# Mutating a nanobody against a Pedobacter lyase-family enzyme

The starting design is a 120-residue nanobody that settles into no reliable position on its target, a catechol 2,3-dioxygenase-like lactoylglutathione lyase family enzyme from Pedobacter. Every structure and binding effect described here is computed, and none is measured.

Target sequence: MNTDLKYKVLFVKSEETSVKFFINKLGFKMYQKIEINGKVYPLLQNENKDLMAFMENAGKDEVNVLNTDDCLRDYYLFKQRNIQTLGKPQYDHKGLTIGFNDPSGSRFMLLEERDYTDA

Starting nanobody: QVQLVETGGGLVQAGGSLRLSCAASGNISSIREMGWFRQAPGKQRELVAAIIGGDIEDYADSVKGRFTISRDNTKGSVYLQMNSLKPEDTAVYYCAAHAEDRPSYGLSYWGRGTQVTVSS

Modelled complex:
């Protein structure tokens, strides 16, 4: 089987609010618009060329996990842009993490993966 | 490349103290994070304490108030003061570092580890 992730759908409390935040504060770019079940969604692109769309999810409080190549850089970038994080960078089982809520109240976590085994 | 060497492990009675040292060599100016992880037999390696970015400290809940991490900025050394030691602190303690030029999915640098054994 030879497949790749085409794009990811992130479930958020307000699509418009989250899209504006990712463009204006996190530097994501409008890539194109896509249609899903008759509704049109903006498809955003990060610096790594990953594609994502945002859909509203009124029924579930989920944490959206995003990979980053540098959590510490992102932490200081958030401070420079007055983006409140949920505490300071912390280690967990998978690596170094930073939590934040966007202005819609949707929960996110940046994860910089680490290998805790002997390399 | 960075090399890490731990010292200061040993056998200590419960309630006692130990001070671990980690000496870094090689490209130490690129190190952004240094800290201590530990692994007991049959268990996963877990965070003990780390210094992130030079002034951000993270501690495992099980060691808060008992362990203190510190760093010698001039030598690239990191230290772990372990007080009020308990038998459950028995493990191999590893020094770990992450350098700014490593990929997000790259390997951290690890020392060989030093045994800490806490007798009841």
């Amino acid at each position: 089987m030879n497949t790749d992730l085409k794009y990811k759908v992130l479930f958020v409390k307000s699509e418009e609010t989250s899209v504006k935040f990712f463009i204006n504060k996190l530097g994501f770019k409008m890539y194109q618009k896509i249609e899903i079940n008759g509704k049109v969604y903006p498809l955003l692109q990060n610096e790594n060329k990953d594609l994502m769309a945002f859909m509203e999810n009124a029924g579930k409080d989920e944490v959206n996990v995003l990979n980053t190549d540098d959590c510490l850089r992102d932490y200081y970038l958030f401070k420079q842009r007055n983006i409140q994080t949920l505490g300071k960078p912390q280690y967990d089982h998978k690596g170094l993490t930073i939590g934040f809520n966007d202005p819609s109240g949707s929960r996110f976590m940046l994860l910089e993966e680490r290998d805790y085994t002997d390399a | 490349q960075v090399q890490l060497v731990e010292t200061g492990g040993g056998l200590v009675q419960a309630g006692g103290s130990l001070r671990l040292s980690c000496a870094a060599s090689g490209n130490i100016s690129s190190i952004r994070e240094m800290g201590w992880f530990r692994q007991a037999p049959g268990k996963q390696r877990e965070l003990v304490a780390a210094i992130i970015g030079g002034d951000i400290e993270d501690y495992a809940d099980s060691v808060k108030g008992r362990f203190t991490i510190s760093r010698d900025n001039t030598k690239g050394s990191v230290y772990l003061q372990m007080n009020s030691l308990k038998p459950e602190d028995t493990a191999v303690y590893y020094c770990a570092a992450h350098a700014e030029d490593r990929p997000s999915y790259g390997l951290s640098y690890w020392g060989r580890g030093t045994q800490v054994t806490v007798s009841s």

Numbering runs sequentially along each chain, without an antibody scheme. Each candidate adds mutations to the reference, the best design so far, and is compared with it.

## I52->A / Y105->W

Trimming I52 to alanine in CDR2 and enlarging Y105 to tryptophan in CDR3 leaves computed binding about level. Neither design docks reliably, so there are no contacts to compare, and the start remains the reference.

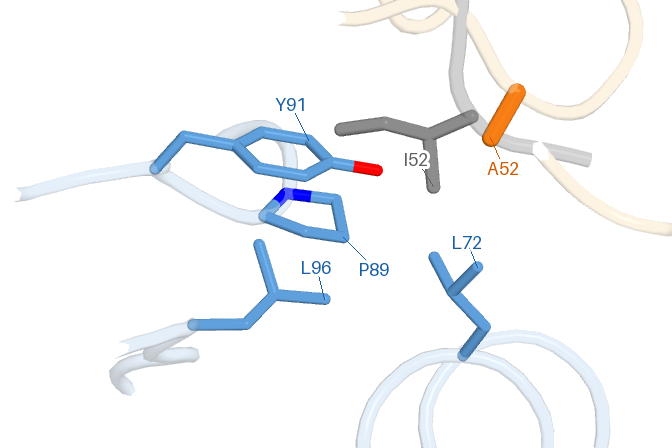
I52->A beside target L72, P89, Y91 and L96, with the old side chain gray, the new one orange and target residues blue. In every panel, a dashed line is a polar contact in that particular model; the discussion ignores those that don't recur across predictions.

## L107->R

With arginine replacing leucine in CDR3, the candidate scores above the start and becomes the reference. The nanobody now has a definable pose, yet R107 makes no persistent target contact, so its contacts do not explain the gain.

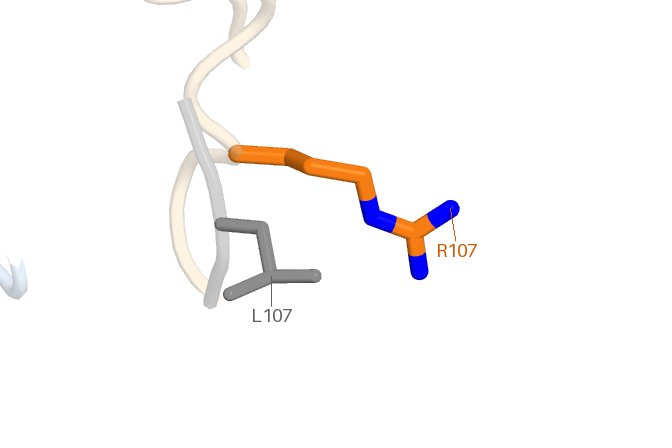
L107->R, with the old binder overlaid on the new pose and no target residue near enough to draw.

## G53->R / D58->F

Computed binding goes down with these CDR2 mutations. In the reference, G53 grazes target L72 and Y76, while D58 rests against target Q90 and Y91 and hydrogen-bonds to the Y91 backbone. The candidate's placement is uncertain. Phenylalanine cannot make that side-chain bond, and arginine may crowd the target's helix; either could be responsible.

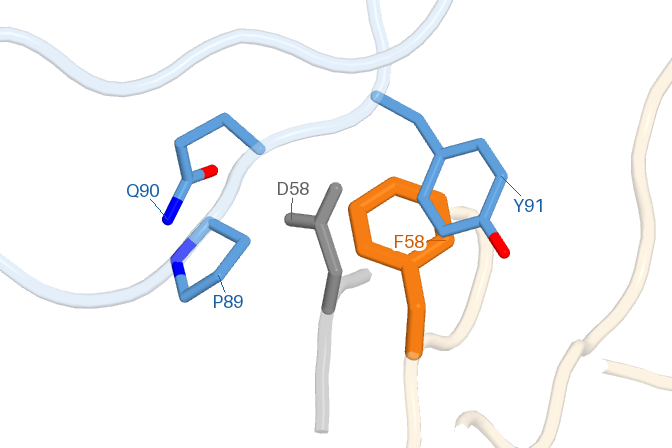
D58->F beside target P89, Q90 and Y91.

## G53->N / I56->T

This CDR2 pair scores far below the reference and loses the dependable pose. I56 normally lies against target Y75, K88 and P89, a surface that smaller, polar threonine would probably cover less well. Asparagine also adds bulk at 53, so the loss cannot be assigned to one mutation.

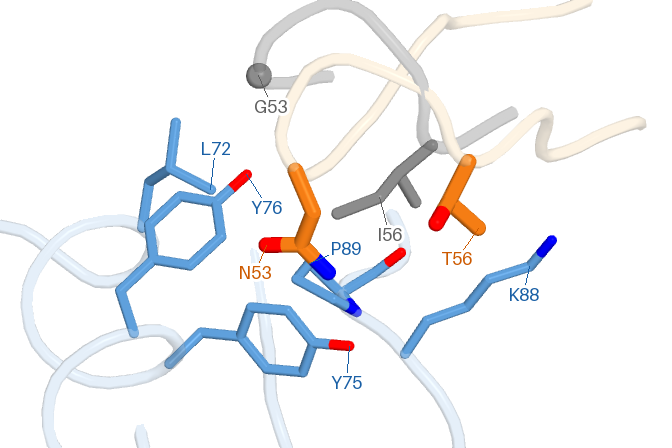
I56->T / G53->N, overlaid on the earlier pose beside target L72, Y75, Y76, K88 and P89.

## Y105->F

Removing this CDR3 hydroxyl makes little difference to the score. Y105 only brushes target D69, and F105 has no lasting contact, suggesting that the hydroxyl contributes little. The reference stands.

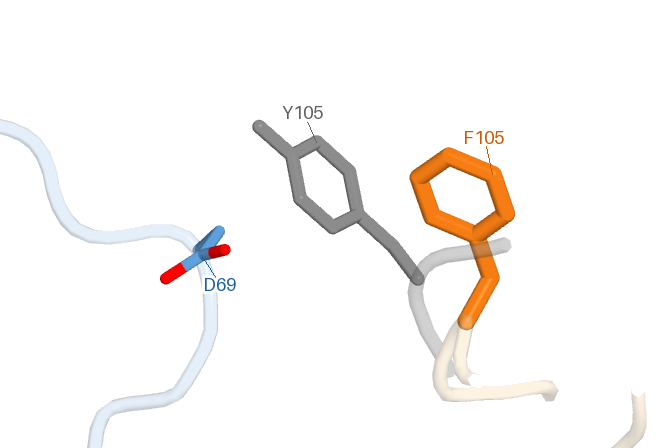
Y105->F beside target D69.

## R32->K / E33->G

The candidate with these CDR1 mutations is inferior by the score. In the reference, R32 just reaches target L72. E33 hydrogen-bonds to target Y91 and forms a salt bridge with target R114, although it lies near the like-charged target E112. Glycine can make neither bond, which may explain why the pose dissolves, but lysine could contribute too.

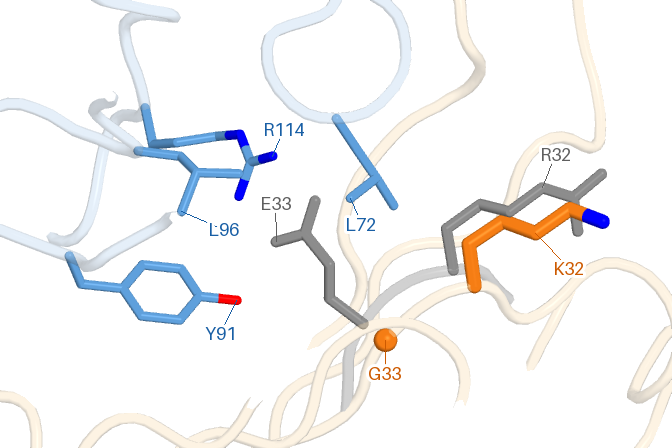
E33->G / R32->K, overlaid on the earlier pose beside target L72, Y91, L96 and R114.

## E33->M / E100->H

Computed binding drops sharply when methionine enters CDR1 and histidine enters CDR3. Removing E100 should relieve repulsion from target D70, yet no reliable pose survives. Methionine lacks the carboxylate that binds target Y91 and R114, making it a plausible cause, though it is not tested alone.

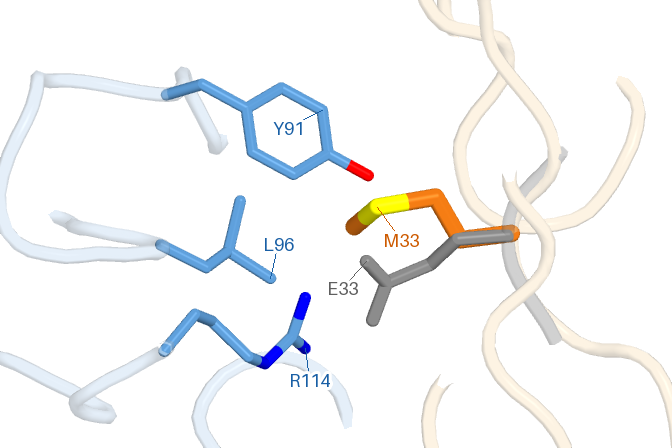
E33->M, overlaid on the earlier pose beside target Y91, L96 and R114.

## E33->D / H98->F

Shortening the CDR1 acid and placing phenylalanine in CDR3 makes computed binding go up, and both mutations enter the reference. D33 keeps the hydrogen bond to target Y91 and now packs against it, losing both the R114 salt bridge and the close approach to E112. H98 hydrogen-bonded to target E112 and leaned on R114; F98 gives up that bond and contacts both Y91 and R114.

Nearby, binder R32 gains salt bridges to target D70 and E112 and packs against L72, while binder D58 loses its Y91 packing. Better charge pairing and aromatic packing may both help, and the two mutations cannot be credited separately.

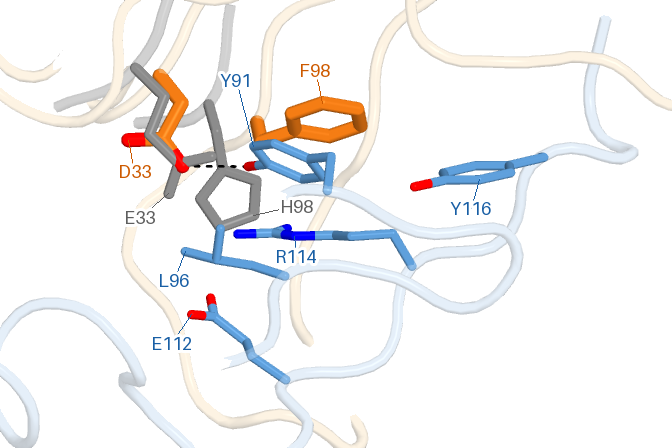
E33->D / H98->F beside target Y91, L96, E112, R114 and Y116.

## P103->S

Swapping this CDR3 proline for serine leaves the score essentially unchanged. P103 skims target D69 and S103 makes no consistent contact, as expected of a peripheral position. The mutation is not kept.

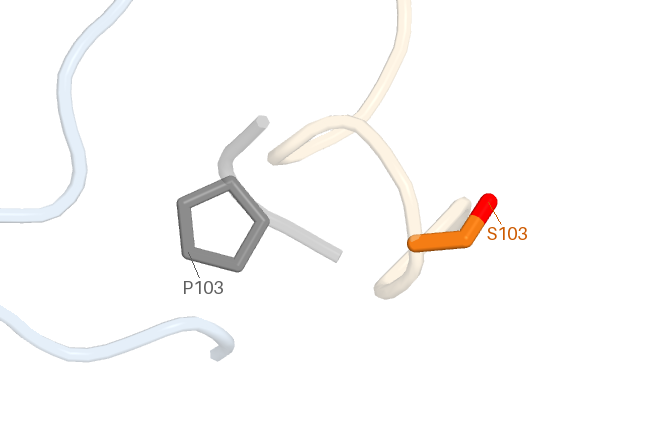
P103->S, with the old binder overlaid on the new pose and no target residue near enough to draw.

## F98->Y

One added hydroxyl in CDR3 puts the candidate far below the reference. F98 sits against target Y91 and R114, whereas the tyrosine version has no trustworthy pose. The site may not accommodate a longer ring substituent with a polar tip without rearranging.

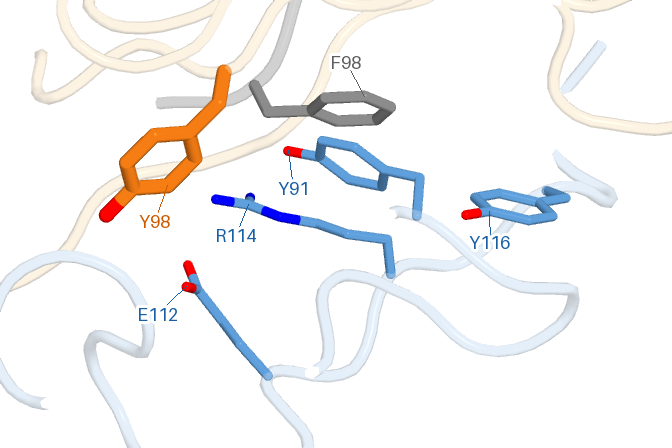
F98->Y, overlaid on the earlier pose beside target Y91, E112, R114 and Y116.

## D58->Q / E100->L

Replacing acids in CDR2 and CDR3 gives a candidate that is superior by the score, and it becomes the reference. Q58 keeps the contact with target Q90 and the hydrogen bond to the Y91 backbone, and restores packing on Y91. L100 only grazes target D69, D70 and R114, but removes a negative charge beside D70. Either change could account for the gain.

Elsewhere, binder F98 picks up target Y116 and framework W110 picks up target A119. Binder F37 and A50 lose their packing on target Y91, and binder I52 loses target P89.

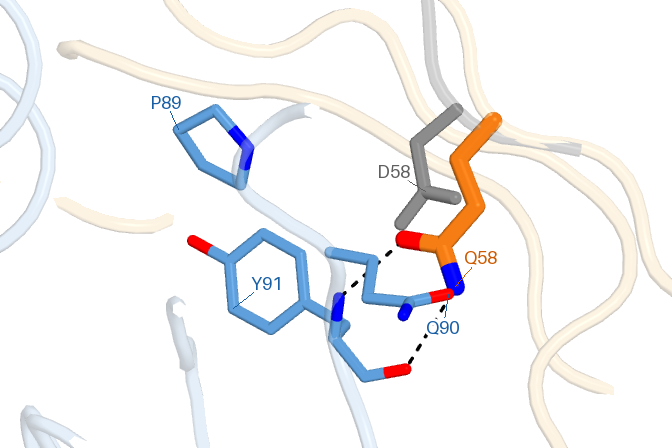
D58->Q beside target P89, Q90 and Y91.

## S108->D

An aspartate at this CDR3 position scores about the same as serine and is not adopted. S108 lightly touches target R114 and D115; D108 packs on R114 and forms a salt bridge with it. Binder R102 gains a hydrogen bond to the target E113 backbone but approaches the like-charged R114, and the backbone bonds from binder G106 and R107 to R114 disappear. Gains and losses appear to cancel.

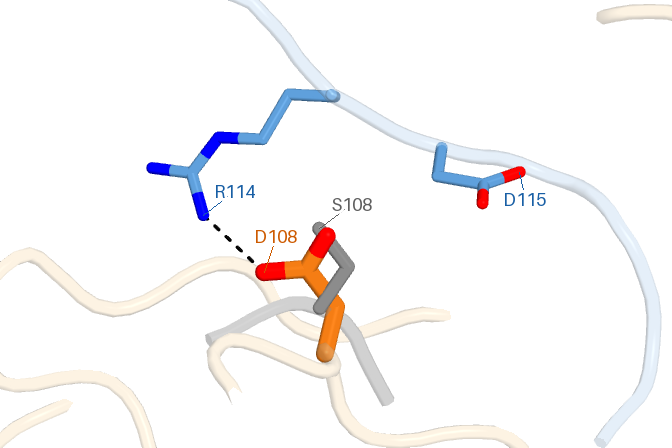
S108->D beside target R114 and D115.

## L100->M / Y105->W

Computed binding holds roughly steady with these CDR3 mutations. M100 packs against target D70, which leucine only skimmed, and W105 reaches target T68 and D69, where tyrosine had no stable contact. Nonpolar bulk may earn little on such a polar surface. The reference is unchanged.

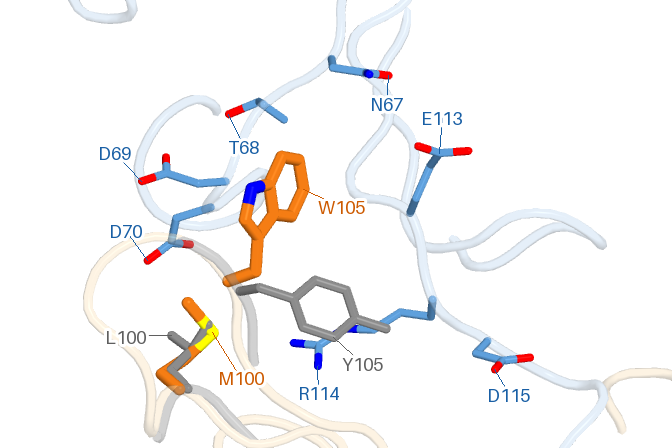
L100->M / Y105->W beside target N67, T68, D69, D70, E113, R114 and D115.

## F98->Y / S108->T

This CDR3 pair is markedly inferior by the score. Y98 hydrogen-bonds to target E112 and packs on E112 and R114, abandoning phenylalanine's contacts with Y91 and Y116. T108 only brushes R114. Binder D33 gains a salt bridge to R114, but binder A99 and G106 lose their backbone bonds to it, and binder I52 leaves target L72.

Since F98->Y alone also scores poorly, tyrosine is the likelier cause. Its new hydrogen bond apparently cannot repay the disturbance.

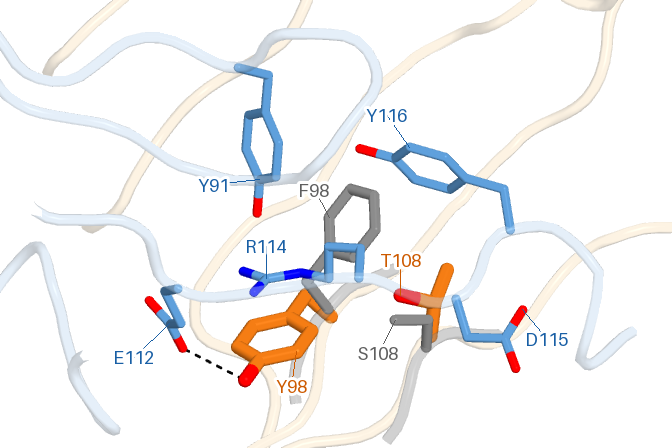
F98->Y / S108->T beside target Y91, E112, R114, D115 and Y116.

## G53->H / P103->F

With histidine in CDR2 and phenylalanine in CDR3, computed binding goes down. H53 presses against target L72, which glycine only grazed, while binder I52 loses its own L72 contact. F103 gives up proline's faint touch on target D69 and finds no steady partner. Histidine may displace a more useful contact, though its effect is not isolated.

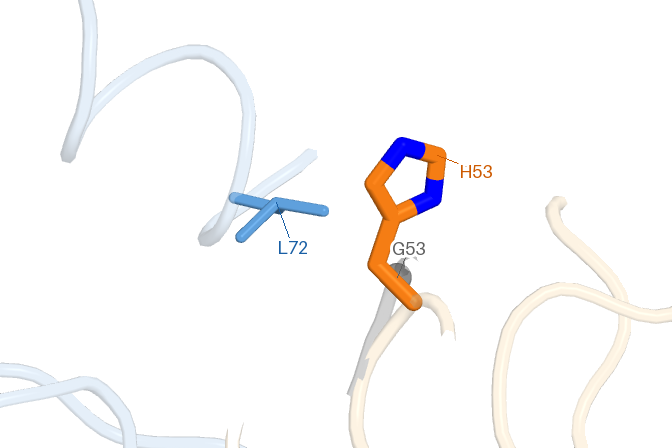
G53->H beside target L72.

## A99->V / S108->D

These CDR3 mutations score level with the reference and are not kept. V99 retains alanine's hydrogen bond to target R114, which uses the binder's backbone. D108 again packs on R114 and forms a salt bridge, while binder G106 and R107 again lose their backbone bonds to it, suggesting the same even trade.

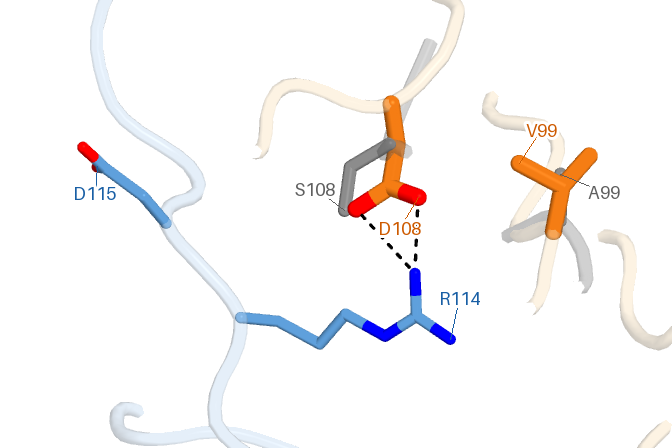
S108->D / A99->V beside target R114 and D115.

## The best design

The best design carries E33->D / D58->Q / H98->F / E100->L / L107->R. It scores far above the start, although its predicted interface is only moderately certain.

Final nanobody: QVQLVETGGGLVQAGGSLRLSCAASGNISSIRDMGWFRQAPGKQRELVAAIIGGDIEQYADSVKGRFTISRDNTKGSVYLQMNSLKPEDTAVYYCAAFALDRPSYGRSYWGRGTQVTVSS

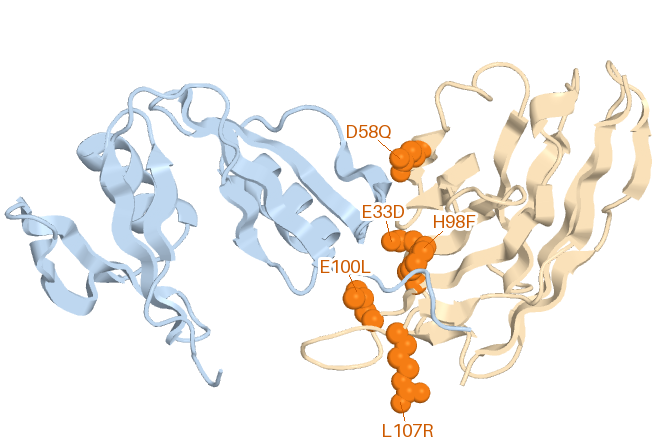
The final complex, with the target pale blue, the binder pale orange and side chains that differ from the start as orange spheres.

## What this target wants from a binder

The predictions favor a binder built around target Y91 and R114. Phenylalanine at binder position 98 contacts both, along with target Y116. Y91 also takes hydrogen bonds from a short acid at 33 and, through its backbone, from glutamine at 58. R114 is held by the backbone of binder A99, G106 and R107.

Around this center, arginine at 32 pairs with target D70 and E112. Hydrophobic side chains cover the rest: I52 on target L72, Y91 and L96, I56 on Y75, K88 and P89, and framework F37 and W110 on Y116, with W110 also reaching A119. An uncharged residue at 100 seems to suit neighboring target D70, and arginine outscores leucine at 107 for reasons that remain unclear.

The clearest thing to avoid is tyrosine at 98. Candidates that enlarge G53, remove the acid at 33, shrink I56 or put phenylalanine at 58 also score lower, though always with a second mutation present. Extra contacts from positions 105 and 108 bring no clear predicted benefit.